The target is D,D-heptose 1,7-bisphosphate phosphatase from unclassified Gammaproteobacteria.

Target sequence: MPKTSTKPIILDRDGVINEDLWGYVTRKEEFKPISGSLKAIQKLTAAGFTVVVATNQACISKKIINKKQLDAVHEYMSSLVQEAGGKIDCIVFCPHAPKDNCSCRKPETGLLIEIEERIGSSLKNSFFIGDKESDLLCATRHGCIPLLVETGYGGKTLTSKHCPPKERCFKDLMDAVSYVLES

Starting minibinder sequence: GEGEEVSAEEFEEFLEEDPYDFFKDYSEEEIGEGYANLIRYALKEAEKGNLSREEVKKFYRKVEYLEDFLEQSDEKEELDIKLYEVARKYRQ

Structure prediction before any mutation:
Amino acid sequence: MPKTSTKPIILDRDGVINEDLWGYVTRKEEFKPISGSLKAIQKLTAAGFTVVVATNQACISKKIINKKQLDAVHEYMSSLVQEAGGKIDCIVFCPHAPKDNCSCRKPETGLLIEIEERIGSSLKNSFFIGDKESDLLCATRHGCIPLLVETGYGGKTLTSKHCPPKERCFKDLMDAVSYVLES
Amino acid sequence: GEGEEVSAEEFEEFLEEDPYDFFKDYSEEEIGEGYANLIRYALKEAEKGNLSREEVKKFYRKVEYLEDFLEQSDEKEELDIKLYEVARKYRQ
Repeated sequence: MPKTSTKPIILDRDGVINEDLWGYVTRKEEFKPISGSLKAIQKLTAAGFTVVVATNQACISKKIINKKQLDAVHEYMSSLVQEAGGKIDCIVFCPHAPKDNCSCRKPETGLLIEIEERIGSSLKNSFFIGDKESDLLCATRHGCIPLLVETGYGGKTLTSKHCPPKERCFKDLMDAVSYVLES
Repeated sequence: GEGEEVSAEEFEEFLEEDPYDFFKDYSEEEIGEGYANLIRYALKEAEKGNLSREEVKKFYRKVEYLEDFLEQSDEKEELDIKLYEVARKYRQ
């Protein structure tokens, strides 16, 4: 059961991989990849990264969709990535609303702990690409390196006092992945 | 004060300000009440047809953004679901 060398990278879903709808993505027809995101994931896969997704999905606790419906969206996402030549190795999600005070909803780190259990290696010093303050804080709290994309909520997050240095802020996922591949 | 409701000016202010600055002088309980009142205002105005698509979008995104950082009540969750239903109509 010894693991081999692993190069994990953590991606948020909404606003990073797919267009952030104001509201929830409730079915596959609403899941629209951001231009370049599928190719960016393909480049990560080709470079030997273990690509993992960590996403807050309060739509489940709010009973807007159930787990079966969310699974269908994630299966579609995975199929689009696979069609582009990439692979998403692991998807974890938090079903809770903020009032639930769970340990997994970002910026809490429970999703990252779950990923570590599934892949058998630490995420410390791994890049975490997100568009919201909660992604950045989650990354920092867990010893990851936060990268901000300006898609989704990223434009608003740029004005936050928690915004990372300019050299860790990128136009979109493809731009961030280019940086990751040069590091 | 009693009977005080969100004004159009207060709603516009909320849309334009950083949410943390807007609520900076509120206690946690007051933030919950203020939040709920803003949602009730938005729901009422949307029902009347008084909000543009852009205003509904901007308001919804701000509420969604705050959800990650502010403690919320059971009442707020019920209002969020109603707001989602309105947002979905305006979205398409």

All structures and binding effects described here are predicted by computation, not measured.

## Candidate 1

Lys57Leu/Tyr60Phe/Asp68Ser alters helix 3 of the starting binder, which has no reliably modelled position on the target. Predicted affinity decreases, so the starting design is kept. The variant cannot be placed either, leaving the loss unexplained.

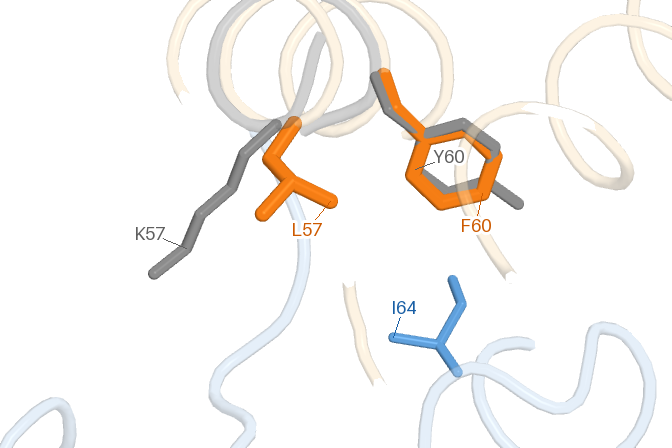
Tyr60Phe/Lys57Leu near target Ile64, with the old binder superimposed on the new pose (old side chains gray, new orange, target blue). In every panel, a dashed line is a polar contact in that particular model; the text follows the consensus of the predictions, so the two can differ.

## Candidate 2

Ala8Lys/Ala42Phe/Ile81Thr changes residues in helices 1, 2 and 4 whose original contacts are unknown. The combination is predicted to be neutral and is not retained. None of the new side chains touches the target consistently.

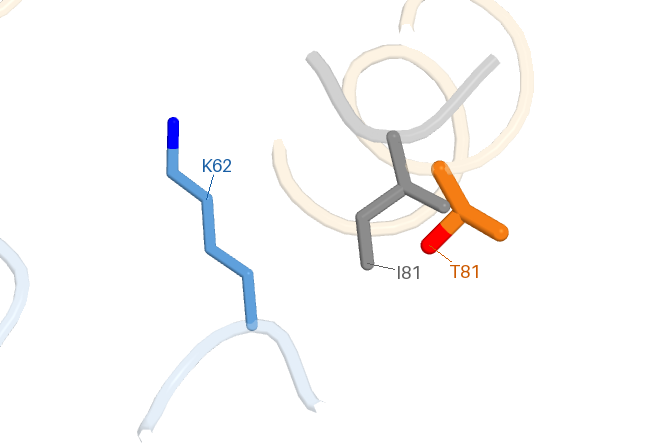
Ile81Thr near target Lys62.

## Candidate 3

Arg53Trp/Asp68Trp/Ser73Asp replaces two charged helix 3 residues and a loop serine, again without known partners. It is predicted to be deleterious and is dropped. No dependable binding geometry emerges to suggest why.

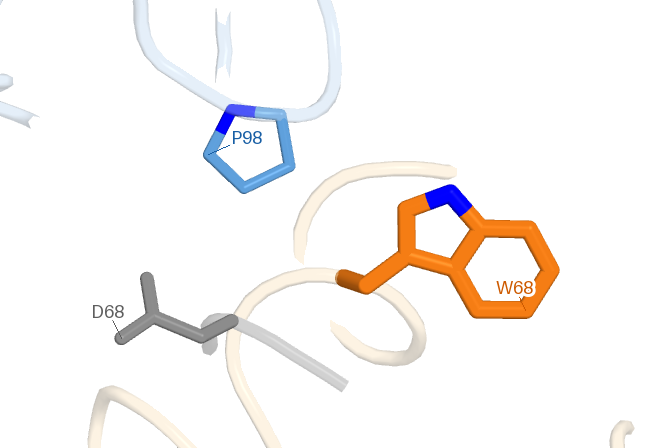
Asp68Trp near target Pro98, with the old binder superimposed on the new pose.

## Candidate 4

Arg61Lys/Glu64Asp/Gln72Tyr makes two charge-preserving replacements in helix 3 and adds a ring to the following loop, where earlier contacts are undefined. Predicted affinity increases, making this the best design so far.

Lys61 lies against target Trp22 and Tyr153, and Tyr72 against target Pro98 and Lys99. Asp64 hydrogen-bonds to target Tyr153, perhaps offsetting repulsion from nearby target Asp20. No single replacement can be credited.

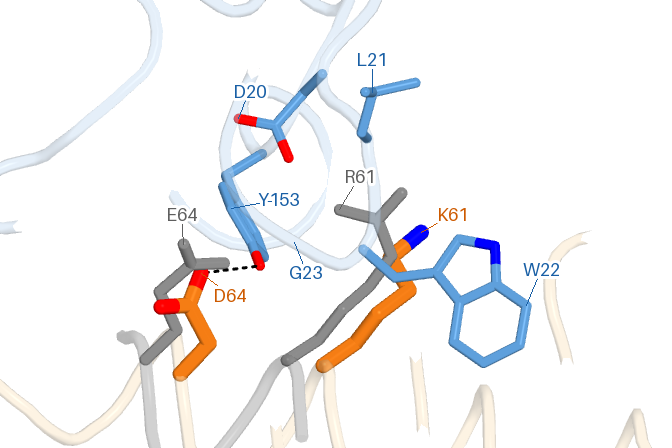
Arg61Lys/Glu64Asp with target Asp20, Trp22 and Tyr153.

## Candidate 5

Phe22Tyr/Glu77Asp/Asp80Ser changes a noncontacting loop residue and two helix 4 acids. Glu77 touches target Lys62 and forms a salt bridge with target Lys99, while Asp80 grazes that same Lys62. Predicted affinity is essentially unchanged, and candidate 4 stays.

Asp77 loses the bridge, but Ser80 and binder Tyr65 gain hydrogen bonds to target Lys62 and Thr157, respectively. These changes may cancel.

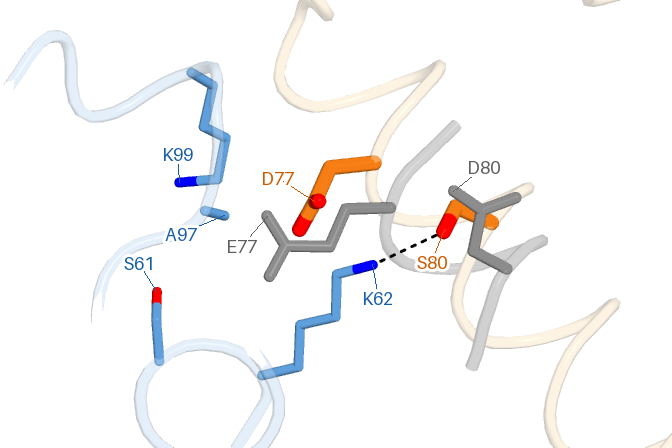
Glu77Asp/Asp80Ser with target Lys62 and Lys99.

## Candidate 6

Phe23Lys/Glu77Phe/Tyr84Asp replaces a noncontacting loop residue, the acid paired with target Lys99, and a helix 4 tyrosine resting on target Gly23, Tyr24 and Ile64. The set is expected to enhance affinity and is carried forward.

Phe77 meets target Lys62, Ala97 and Lys99, while Asp84 pairs with target Lys62. Lysine has a hydrocarbon stem and a charged tip, so a ring and an acid may suit it together. Elsewhere, binder Tyr60 and Tyr65 gain hydrogen bonds, and binder Asp21 takes over from Asp18 in pairing with target Lys156.

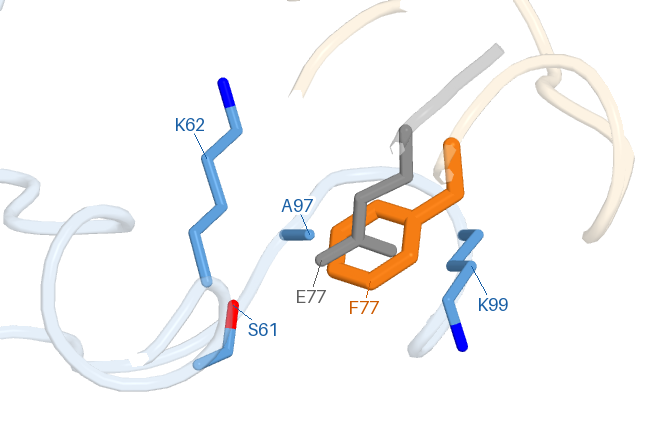
Glu77Phe with target Ser61, Lys62, Ala97 and Lys99.

## Candidate 7

In Glu55Gln/Lys61Met/Tyr72Gln, the outgoing Glu55 of helix 3 has no steady partner, Lys61 touches target Trp22, and Tyr72 touches target Pro98. A large predicted gain makes this the best design so far.

Met61 rests on target Tyr153, the restored Gln72 hydrogen-bonds to the backbone of target Lys99, and binder Phe69 gains contact with target Pro107 and Ser134. Gln55 remains unengaged. Nonpolar packing and the backbone bond plausibly both help, though their effects are not separated.

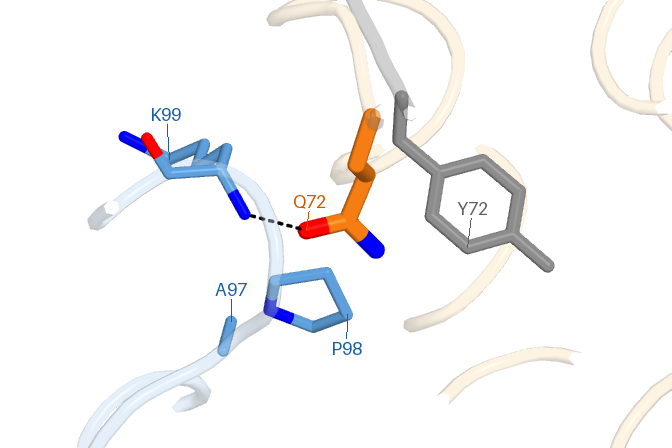
Tyr72Gln with target Ala97, Pro98 and Lys99.

## Candidate 8

Asp84Asn/Ala87Arg/Tyr90Ile alters helix 4, where Asp84 pairs with target Lys62 and the other two residues touch target Trp22. Predicted affinity is far lower, so candidate 7 stands.

The variant has no reliable placement. Neutralizing the acid and crowding the tryptophan with arginine are possible causes.

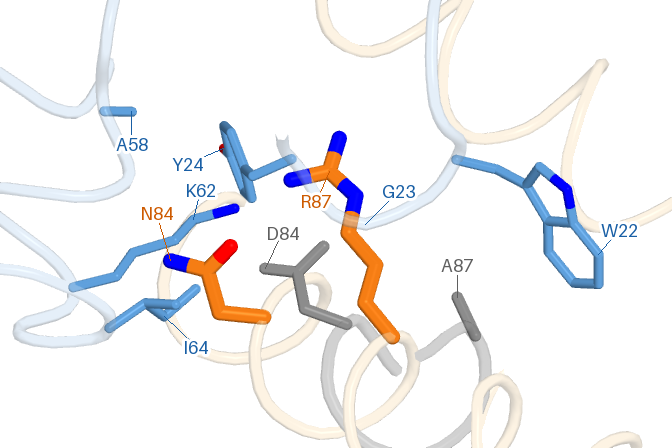
Asp84Asn/Ala87Arg overlaid on the earlier pose, near target Trp22, Tyr24 and Lys62.

## Candidate 9

Lys23Phe/Met61Lys/Leu70Ile replaces the methionine on target Tyr153 and two loop residues that brush target Thr159 and Pro98. It is predicted to be strongly deleterious and is discarded.

The new contacts are uncertain. Lysine may suit the tyrosine ring less well than methionine does, although candidates 4 and 6 accommodate it.

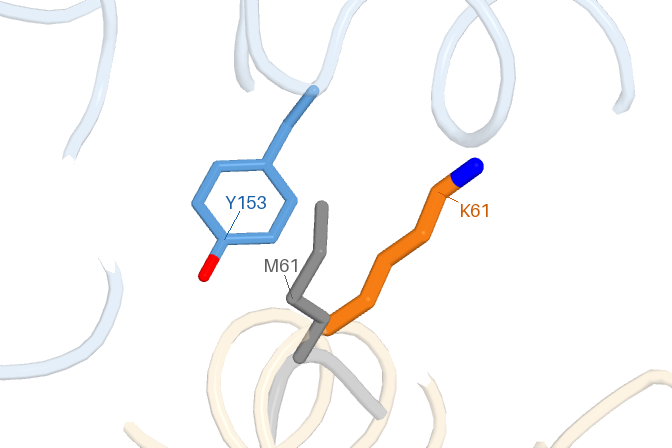
Met61Lys overlaid on the earlier pose, beside target Tyr153.

## Candidate 10

Met61Arg/Phe77Asp/Asp84Tyr changes the residue on target Tyr153, the ring against target Lys62 and Lys99, and the acid paired with that Lys62. The predicted loss is large, and candidate 7 remains.

The complex cannot be modelled confidently, but giving up nonpolar packing and a salt bridge together could account for the loss.

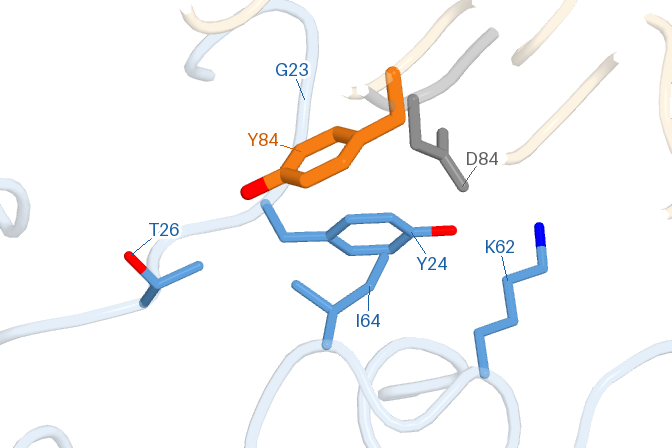
Asp84Tyr with target Tyr24, Lys62 and Ile64.

## Candidate 11

Lys23Trp/Gln72Ala/Arg91Val replaces a peripheral lysine and two residues that bond to the target backbone. Gln72 does so at target Lys99, and Arg91 of helix 4 at target Trp22 and Tyr24, while also pairing with target Glu30. Predicted affinity decreases sharply, and the set is dropped.

No trustworthy pose results. Alanine and valine side chains cannot form these polar bonds, which probably contributes.

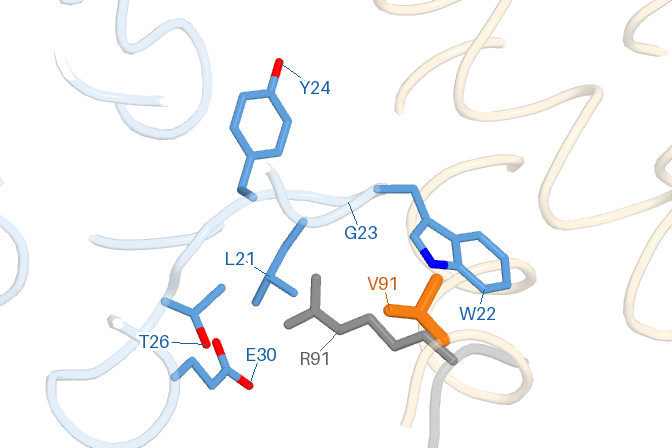
Arg91Val overlaid on the earlier pose, with target Trp22, Tyr24 and Glu30.

## Candidate 12

Lys57Arg/Asp64Ser/Glu67Arg changes helix 3, where Lys57 touches target Trp22, Asp64 bonds to target Tyr153, and Glu67 pairs with target Lys62. It is expected to reduce affinity greatly and is not kept.

Arg57 and Ser64 keep those partners, but Arg67 puts positive charge beside target Lys62, and binder Asp68 and Phe69 lose some packing. Repulsion is a likely contributor, despite a new bridge from binder Asp80 to that lysine.

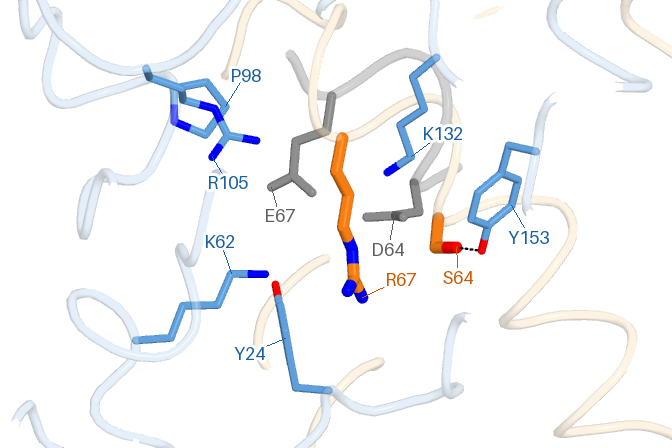
Glu67Arg/Asp64Ser with target Lys62, Pro98 and Tyr153.

## Candidate 13

Lys23Phe/Met61Lys/Phe77Glu exchanges the lysine grazing target Thr159, the methionine on target Tyr153 and the ring against target Lys62 and Lys99. Predicted affinity is much lower than for candidate 7, which is retained.

The binding geometry is unresolved. All three replacements undo parts of candidates 6 and 7, presumably sacrificing their nonpolar packing.

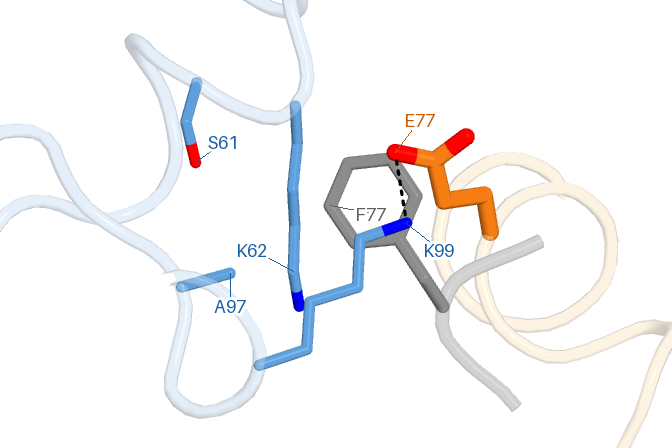
Phe77Glu with target Ser61, Lys62, Ala97 and Lys99.

## Candidate 14

Asp64Glu/Phe77Glu/Arg88Lys lengthens the acid bonded to target Tyr153, replaces the same ring, and changes a helix 4 arginine bonded to the backbone of target Gly23. A large predicted loss follows, leaving candidate 7 in place.

New contacts cannot be assigned. Besides the missing ring, even charge-preserving replacements may upset hydrogen-bond geometry.

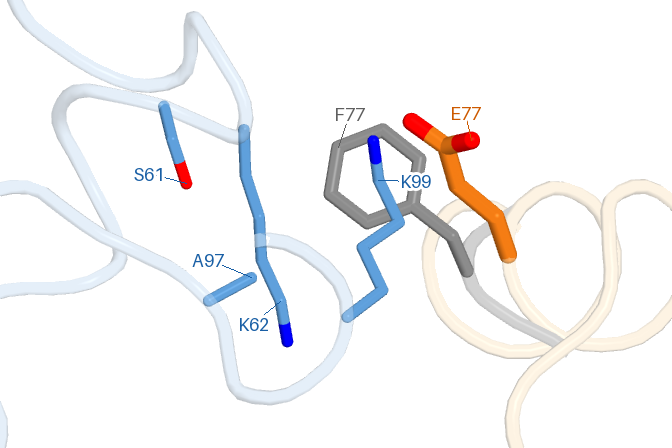
Phe77Glu beside target Lys62 and Lys99.

## Candidate 15

Lys57Tyr/Phe77Arg/Tyr90Val changes two residues touching target Trp22 and the ring against the target lysines. The combination is predicted to be highly deleterious and is set aside.

Its placement is uncertain. Arg77 could repel the lysines, and the smaller Val90 may cover less of the tryptophan.

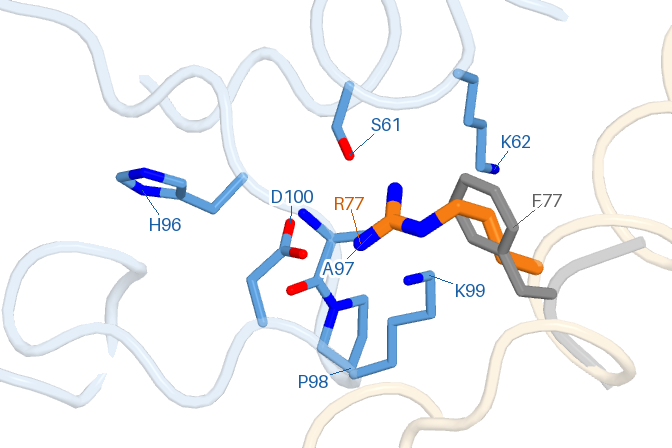
Phe77Arg overlaid on the earlier pose, near target Lys62, Ala97 and Lys99.

## Candidate 16

Lys23Phe/Phe77Glu/Asp84Trp replaces the peripheral lysine along with the ring and acid that share target Lys62. Predicted affinity falls steeply, so candidate 7 is kept.

Glu77 forms a salt bridge with target Lys99, and Trp84 lies against target Tyr24, Thr26 and Ile64. However, position 84 loses its bridge, and binder Asp21, Arg53 and Tyr60 also lose interactions. The new contacts apparently cannot compensate.

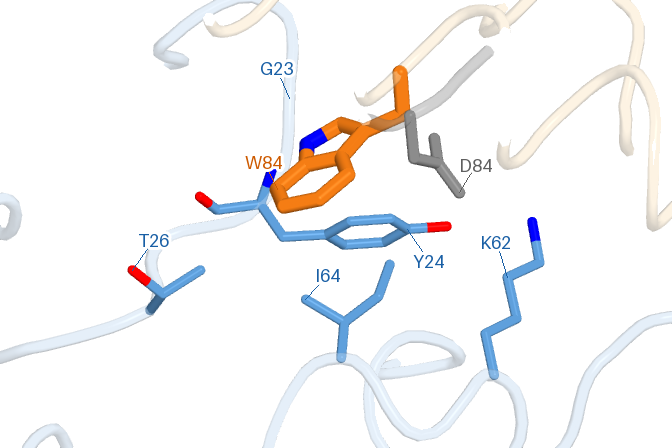
Asp84Trp with target Tyr24, Thr26, Lys62 and Ile64.

## Candidate 17

Ala8Glu/Met61Lys/Phe77Glu puts charges at a noncontacting helix 1 position and at the sites facing target Tyr153 and Lys99. Predicted affinity is again far lower, and the set is discarded.

No reliable pose is available. Candidate 13 shares Met61Lys/Phe77Glu and fares similarly, which implicates this pair without separating its members.

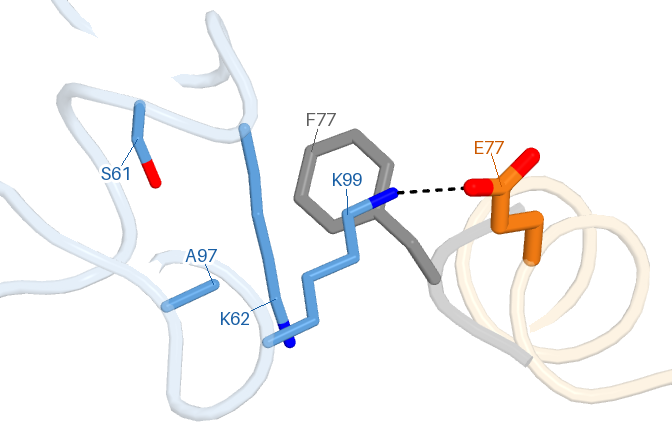
Phe77Glu near target Ser61, Lys62, Ala97 and Lys99.

## Candidate 18

In Phe69Ile/Asp80Tyr/Tyr90Glu, the outgoing Phe69 of helix 3 sits against target Pro107, Glu133, Ser134 and Leu137. Asp80 grazes target Lys62, and Tyr90 touches target Trp22. The result is a large predicted loss, and the set is not adopted.

Glu90 still reaches the tryptophan, but Ile69 and Tyr80 lack steady partners, and binder Asp21, Asp68 and Gln72 lose interactions. Isoleucine may be too short to fill the ring's place.

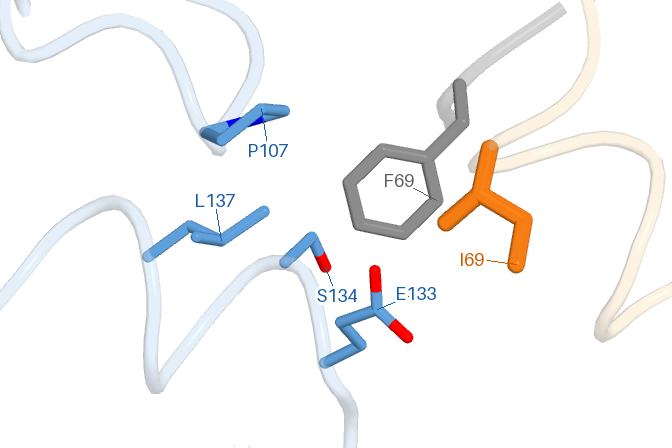
Phe69Ile with target Pro107, Glu133, Ser134 and Leu137.

## What the predictions favor

Candidate 7 is the best design overall, with far higher predicted affinity than the start and a confidently modelled interface. Its net replacements are Phe23Lys/Glu55Gln/Arg61Met/Glu64Asp/Glu77Phe/Tyr84Asp.

Final sequence: GEGEEVSAEEFEEFLEEDPYDFKKDYSEEEIGEGYANLIRYALKEAEKGNLSREQVKKFYMKVDYLEDFLEQSDEKFELDIKLDEVARKYRQ

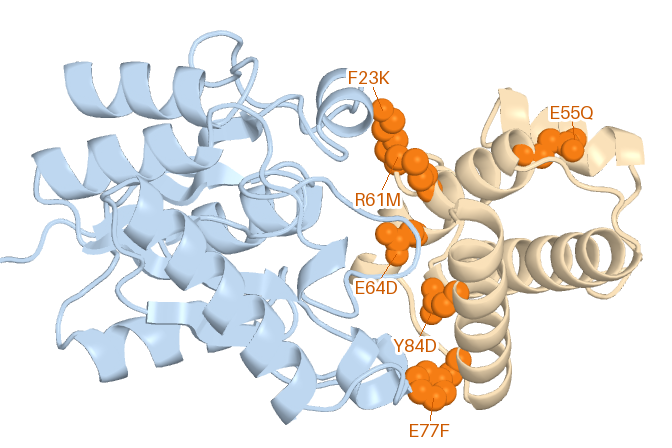
The final complex, with the target pale blue, the binder pale orange and side chains differing from the start as orange spheres.

The predictions favor an interface carried by binder helices 3 and 4, although grouped replacements make each positional preference an inference. Nonpolar side chains suit three sites: Met61 on target Tyr153, Phe69 by target Pro107 and Leu137, and Phe77 against target Lys62 and Lys99. The binder's small Ala87 and aromatic Tyr60 and Tyr90 help surround target Trp22.

Acids are favored at binder positions 67 and 84, facing target Lys62, and binder Asp68 pairs with target Arg105 and Lys132. Asp64 hydrogen-bonds to target Tyr153, while binder Gln72, Arg88 and Arg91 bond to the target backbone.

The predictions disfavor charge at binder positions 61 and 77, positive residues facing target Lys62, large rings at binder position 84, and shorter side chains that give up aromatic packing or backbone hydrogen bonds.